# Nanobody substitutions against 6-carboxy-5,6,7,8-tetrahydropterin synthase

The target is 6-carboxy-5,6,7,8-tetrahydropterin synthase from unclassified Planctomycetota.

Target sequence: MPEPIVEIAHSEEFSASHRLHDPALSDEENRALYGLCNNPNGHGHNYELEVFVRGPVPASGMVMNLTDLMRLMREELLPRLDHKHLNHDVPFLEGIIPTAENIALAIWKELEEPIASFGEARLSRIRLRESRGNWVEVQAGPSTPTA

Starting nanobody, numbered sequentially along the chain: QVQLVESGGGLVQAGGSLRLSCAASGRTSYLSIRGWFRQAPGKEREIVGAIHMYAGNTYYADSVRGRVTISRDYAQNTVYLQMNSLKPEDTAVYYCAAARSRNANRYDFSGPDTYWGQGTQVTVSS

Computed backbone of the complex, before any changes:
Amino acid sequence: MPEPIVEIAHSEEFSASHRLHDPALSDEENRALYGLCNNPNGHGHNYELEVFVRGPVPASGMVMNLTDLMRLMREELLPRLDHKHLNHDVPFLEGIIPTAENIALAIWKELEEPIASFGEARLSRIRLRESRGNWVEVQAGPSTPTA
Amino acid sequence: QVQLVESGGGLVQAGGSLRLSCAASGRTSYLSIRGWFRQAPGKEREIVGAIHMYAGNTYYADSVRGRVTISRDYAQNTVYLQMNSLKPEDTAVYYCAAARSRNANRYDFSGPDTYWGQGTQVTVSS
Repeated sequence: MPEPIVEIAHSEEFSASHRLHDPALSDEENRALYGLCNNPNGHGHNYELEVFVRGPVPASGMVMNLTDLMRLMREELLPRLDHKHLNHDVPFLEGIIPTAENIALAIWKELEEPIASFGEARLSRIRLRESRGNWVEVQAGPSTPTA
Repeated sequence: QVQLVESGGGLVQAGGSLRLSCAASGRTSYLSIRGWFRQAPGKEREIVGAIHMYAGNTYYADSVRGRVTISRDYAQNTVYLQMNSLKPEDTAVYYCAAARSRNANRYDFSGPDTYWGQGTQVTVSS
């Protein structure tokens, strides 16, 4: 019988401010494209970040130790995001328009190798919620490059 | 660019203690393990110990077990080697290394993507 694949998750919150602005566009084009999110003084969200990890269940009974996932998020990732201005204070977002989609993709890049370093478990998906009604989800593609 | 810089070496009397530091800079998040190695004159470089940056697991070579401790300071991106009860045979150049690992208990620094510091001299007088 093949090993079942199990998905586990951990959720954290952070608050951050940002502005949606493309410097290649005029002010008028930016306002038309991003609307209220183009406010020059920025605006903020209380984000909820859910990180999903999948893999086989080994003899230990754990896909990945959830305490290790929690520590990785709280100690390695969140201090770089929480209470930050995403356009200015987050080096791994430099040059990136900080839409929810782009933030989630950048977080994926930051977490993928650290998660893989524990063993066979792999980052499966990330959900980033910027408000009660609005979220984005990034999932592993059909073929994941070996790195 | 990834750079590793060791510091804290010097002259110490037998029985004494010394703490080495290895500061890393550049994009290092994929370099999930750090190691300490040493090379005495005329000998091959040998592992002293290693640490997994995210899991916290450690490995120590038998020749130093019980006398050394490896730790890290995440905020400073720095790993430490605390050495106690030093012996003249511990005299060597000590090197820091960083590498990728896909197993929390595997410490393989032999791959082509391993980064090395320039080393720091430790001399233990009798």

All structures and binding outcomes here are computed predictions rather than measurements.

## Trial 1: A104→T and N105→G

With A104→T and N105→G in CDR3, the binder greatly underperforms the starting design in silico, so the start remains the reference. Binder A104 rests against target F118 and forms backbone hydrogen bonds with target S117 and F118, while binder N105 has no stable contact. The variant cannot be placed reliably on the target. Glycine may loosen the loop, but the effects of the two substitutions cannot be separated.

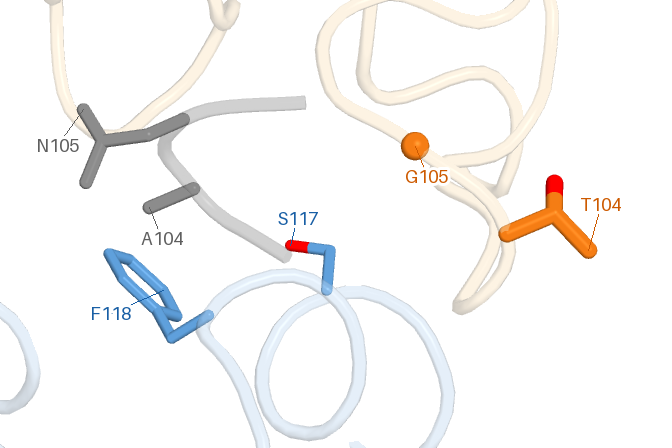
A104→T and N105→G overlaid on the reference pose near target S117 and F118, with old side chains gray, new ones orange and target residues blue. In every panel, a dashed line is a polar contact in that particular model; some don't hold up in repeat predictions, and the text doesn't count them.

## Trial 2: A104→T and R106→N

Pairing A104→T with R106→N is predicted to boost binding, and this design becomes the reference. Binder T104 still lies against target F118, though without alanine's backbone hydrogen bonds. Neither residue at binder position 106 engages the target steadily, so the contacts do not explain the gain. Threonine is evidently tolerated, which suggests that the previous loss involves the glycine.

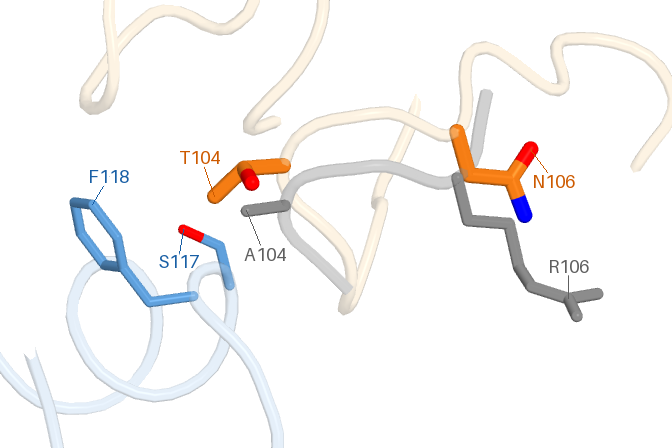
A104→T and R106→N, shown with target S117 and F118.

## Trial 3: S101→H and R102→Y

CDR3 takes S101→H and R102→Y, and predicted affinity falls sharply, leaving the reference unchanged. Binder S101 only grazes target S117. Binder R102 forms a salt bridge with target E113 and leans on A116, despite the nearby positive charge of target R122. The variant has no dependable binding geometry. A neutral tyrosine cannot keep the salt bridge, a plausible cost, although histidine may contribute.

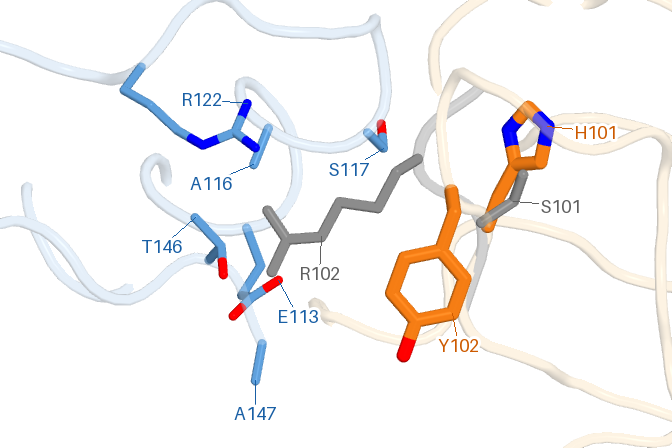
S101→H and R102→Y overlaid on the reference pose, with target E113, A116, S117 and R122.

## Trial 4: M53→W

The single CDR2 substitution M53→W outperforms the reference in silico and is carried forward. Neither methionine nor tryptophan makes a lasting target contact here, so any explanation is indirect. The larger ring might steady the loop between binder H52, which hydrogen-bonds to target S117, and binder Y54, which lies against target L72, E76, P114 and F118.

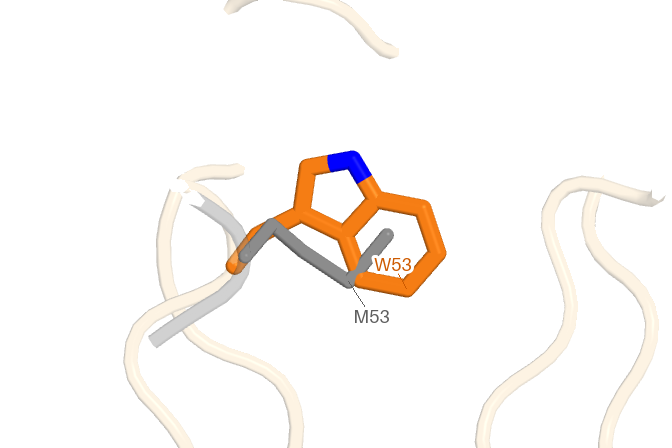
M53→W, with no target residue close enough to be drawn.

## Trial 5: R102→Y and T104→S

Together, R102→Y and T104→S are predicted to diminish binding greatly, and neither is kept. Binder Y102 retains contact with target A116 but loses arginine's salt bridge to E113 and its backbone hydrogen bond to G119. Binder S104 trades packing against target F118 for a backbone hydrogen bond with S117. Both variants containing Y102 fare poorly, consistent with a need for positive charge near target E113, though neither isolates it.

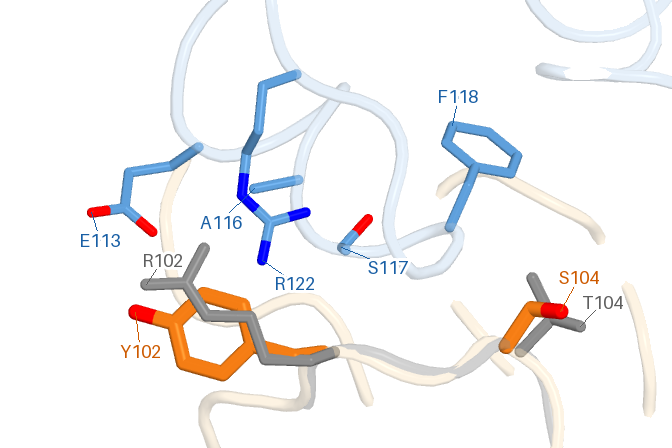
R102→Y and T104→S beside target E113, A116, S117, F118 and R122.

## Trial 6: S29→N and N106→S

With S29→N in CDR1 and N106→S in CDR3, predicted affinity rises, giving a new reference. Binder S29 only skims target K109, E110, E113 and P114. The longer asparagine hydrogen-bonds to the backbone of K109 and E110 and sits against P114. Binder R27 also gains a hydrogen bond to the target K109 backbone.

Binder position 106 still lacks a stable contact. The better reach of N29 toward the target helix is therefore the likelier cause, although it is not tested alone.

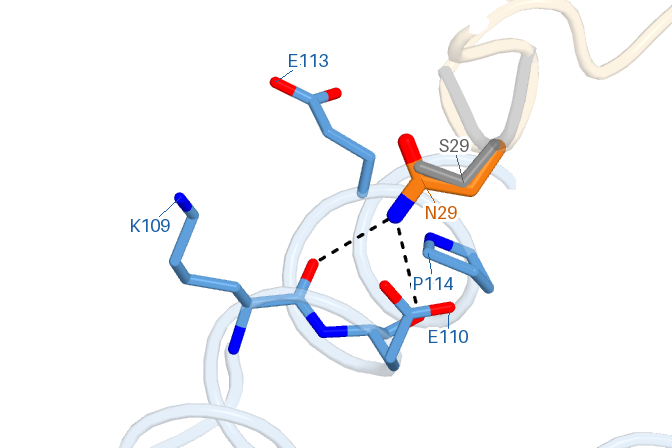
S29→N beside target K109, E110, E113 and P114.

## Trial 7: Y30→L and R100→L

The variant carrying Y30→L in CDR1 and R100→L in CDR3 underperforms by a wide margin in silico, and the reference stands. Binder L30 contacts target E113, as tyrosine does. Binder L100, however, hardly reaches that glutamate, and arginine's salt bridge is gone. Binder R102 also loses its backbone hydrogen bond to target G119. Replacing a charged partner of the carboxylate with a hydrocarbon probably accounts for part of the loss.

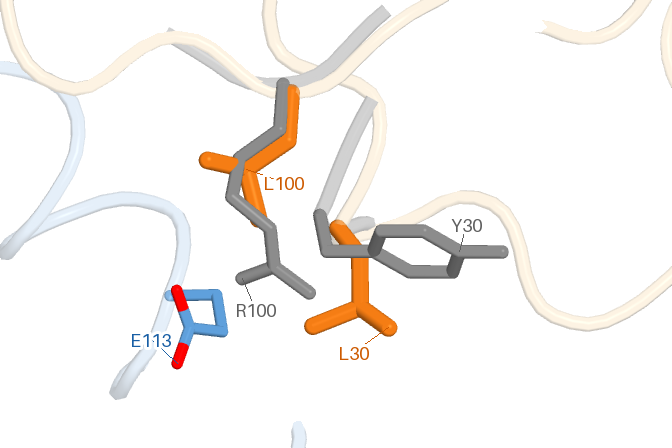
Y30→L and R100→L around target E113.

## Trial 8: Y30→N and Y54→N

Introducing Y30→N and Y54→N makes predicted affinity fall steeply, so both are discarded. In the reference, binder Y30 rests on target E113, and binder Y54 in CDR2 covers target L72, E76, P114 and F118. No reliable complex emerges for the variant. Small polar amides probably cannot replace the broad packing surfaces of the rings, especially on the largely nonpolar patch under Y54.

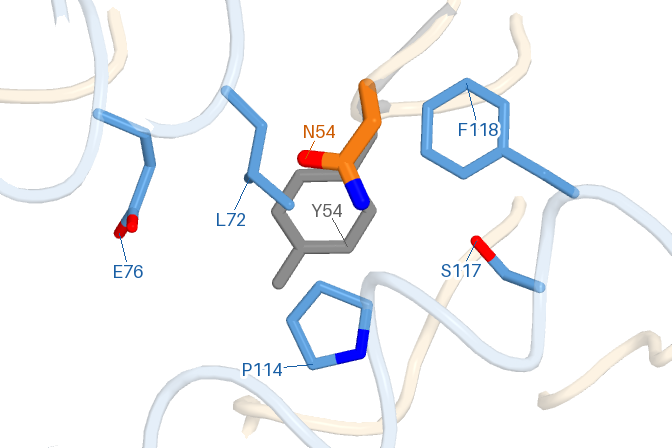
Y54→N overlaid on the reference pose among target L72, E76, P114, S117 and F118.

## Trial 9: S101→N and N103→L

The CDR3 substitutions S101→N and N103→L are predicted to diminish binding severely, and the reference is retained. Binder position 101 remains in marginal contact with target S117. Binder N103 has a backbone hydrogen bond to that serine, whereas L103 makes no persistent contact. Leucine has the same backbone groups, so the missing bond suggests a shift in loop shape, which either substitution could cause.

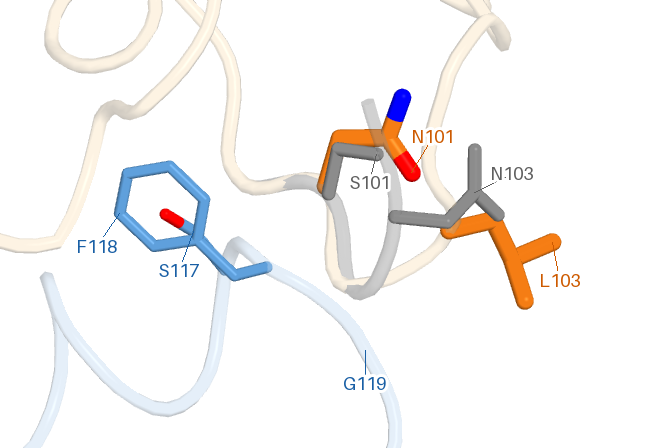
S101→N and N103→L near target S117, F118 and G119.

## Trial 10: Y54→H and S101→D

When Y54→H is combined with S101→D, the design heavily underperforms in silico and is set aside. Its placement is too uncertain to assign new contacts. Histidine offers less nonpolar surface than binder Y54 for target L72, P114 and F118. Aspartate, replacing a serine that just brushes target S117, adds negative charge between the binder arginines that pair with target E113. Either change could be costly.

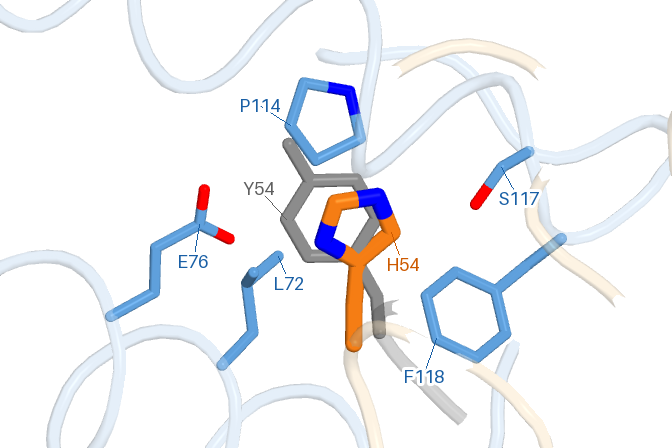
Y54→H with target L72, E76, P114, S117 and F118.

## Trial 11: H52→N and Y54→W

CDR2 receives H52→N and Y54→W, and predicted affinity falls far below that of the reference, which stays. Binder W54 touches the same target residues as tyrosine. Binder N52 scarcely meets target S117, whereas H52 packs against it and hydrogen-bonds to its side chain and backbone.

Elsewhere, binder R27 loses a salt bridge with target E110, and binder R102 and N103 lose their backbone bonds to target G119 and S117, respectively. A weaker hold on S117 or the bulkier ring may shift the whole binder.

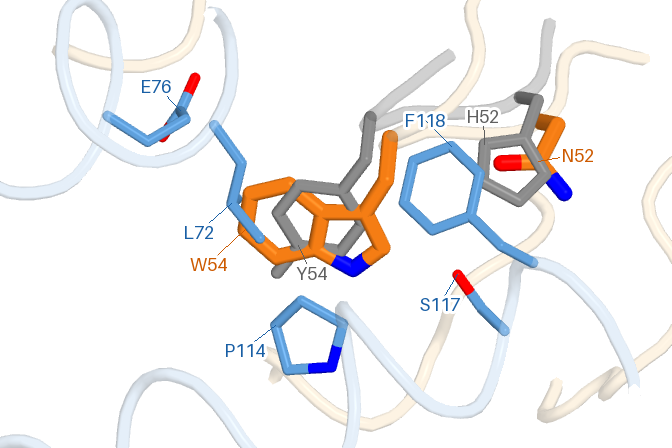
H52→N and Y54→W among target L72, E76, P114, S117 and F118.

## Trial 12: R27→S and Y54→L

Combining R27→S in CDR1 with Y54→L is predicted to diminish binding substantially, and the pair is dropped. Binder R27 hydrogen-bonds to the target K109 backbone and pairs with E110, while the variant yields no trustworthy bound arrangement. Serine lacks arginine's reach and charge. Leucine is hydrophobic, but may fit target P114 and F118 less well than a flat ring.

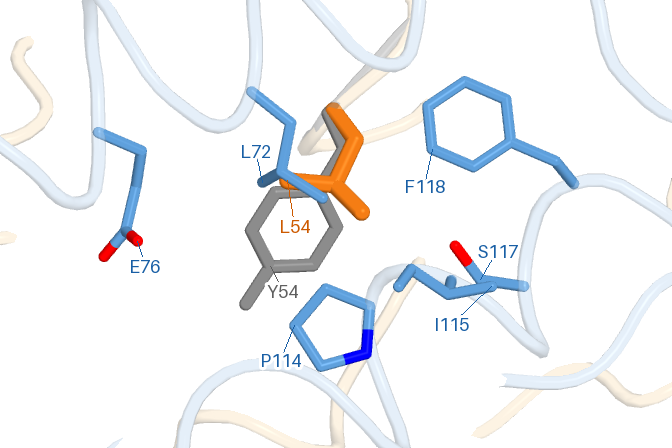
Y54→L overlaid on the reference pose near target L72, E76, P114 and F118.

## Trial 13: N29→H and Y54→H

A design with N29→H and Y54→H strongly underperforms in silico, so the reference holds. Binder H29 keeps the hydrogen bond to the target K109 backbone and the contact with P114, but now only packs against E110. Binder R27 loses its bond to target K109. Binder H54 gains a hydrogen bond to target E76 while losing contact with L72. The new polar bond apparently cannot offset the combined losses.

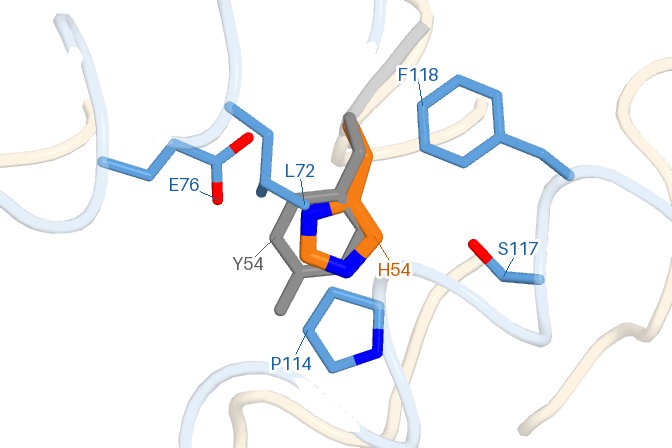
Y54→H beside target L72, E76, P114, S117 and F118.

## Trial 14: Y30→L and N103→Y

After Y30→L and N103→Y, predicted affinity falls a long way, and neither is adopted. The reference uses Y30 against target E113 and the N103 backbone against target S117. The variant's position is unresolved, so its contacts offer no explanation. As with leucine at binder position 103, tyrosine might disfavor a loop shape that asparagine allows.

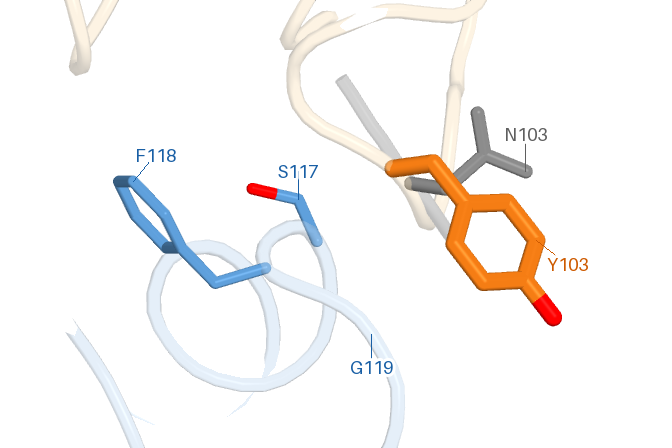
N103→Y near target S117, F118 and G119.

## Trial 15: A55→M and S101→H

A55→M in CDR2 and S101→H in CDR3 are together predicted to diminish binding greatly, and the reference is kept. Locally, little changes: binder M55 meets target F118 as alanine does, and binder position 101 still grazes target S117. Farther away, binder N29 leaves target P114, and binder R102 and N103 lose their backbone bonds to target G119 and S117. Extra bulk at either site may disturb how the loops sit.

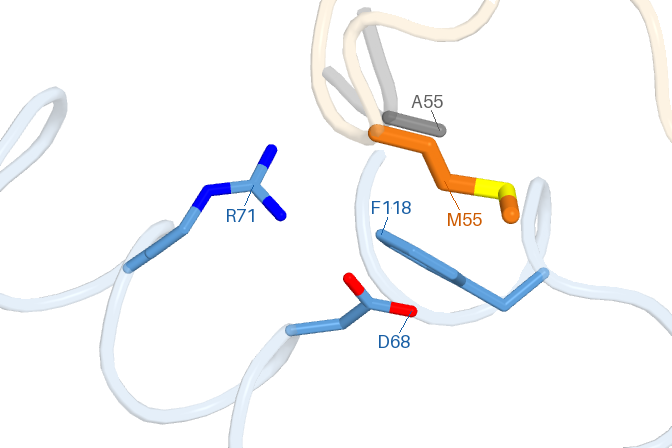
A55→M with target D68, R71 and F118.

## The best design and what the target favors

The best design comes from trial 6 and far outperforms the start in silico. It carries S29→N, M53→W, A104→T and, by way of asparagine, R106→S.

Final sequence: QVQLVESGGGLVQAGGSLRLSCAASGRTNYLSIRGWFRQAPGKEREIVGAIHWYAGNTYYADSVRGRVTISRDYAQNTVYLQMNSLKPEDTAVYYCAAARSRNTNSYDFSGPDTYWGQGTQVTVSS

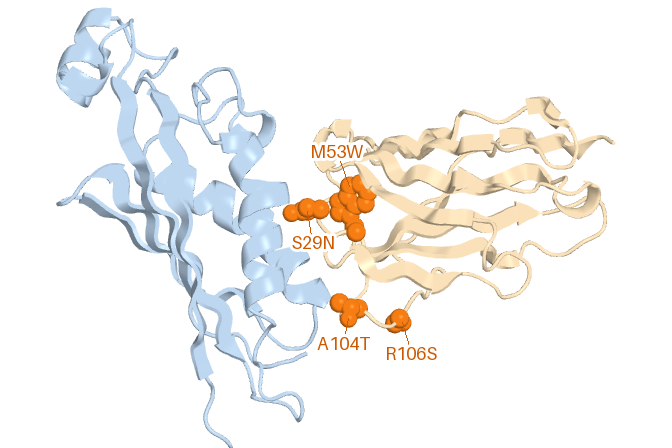
The final complex, with the target pale blue, the binder pale orange and side chains that differ from the start as orange spheres.

Along the target helix from K109 to E113, the predictions favor positive charge and hydrogen-bond donors. Binder R100 and R102 pair with target E113, and binder Y30 packs against it. Binder R27 pairs with target E110, while binder N29 bonds to the helix backbone.

Around target L72, P114 and F118, they favor tyrosine at binder position 54, with compact A55 and T104 against F118. Binder framework Y74 adds packing on target E75 and E76. Binder H52 and the N103 backbone hold target S117, and the binder R102 backbone holds target G119. Tryptophan is preferred to methionine at binder position 53 despite lacking a stable contact.

The predictions argue against removing the interface arginines, replacing binder Y30, H52, Y54 or N103, enlarging A55 or S101, or placing glycine at 105. Each caution comes from paired substitutions, so the cost of any single change remains an inference.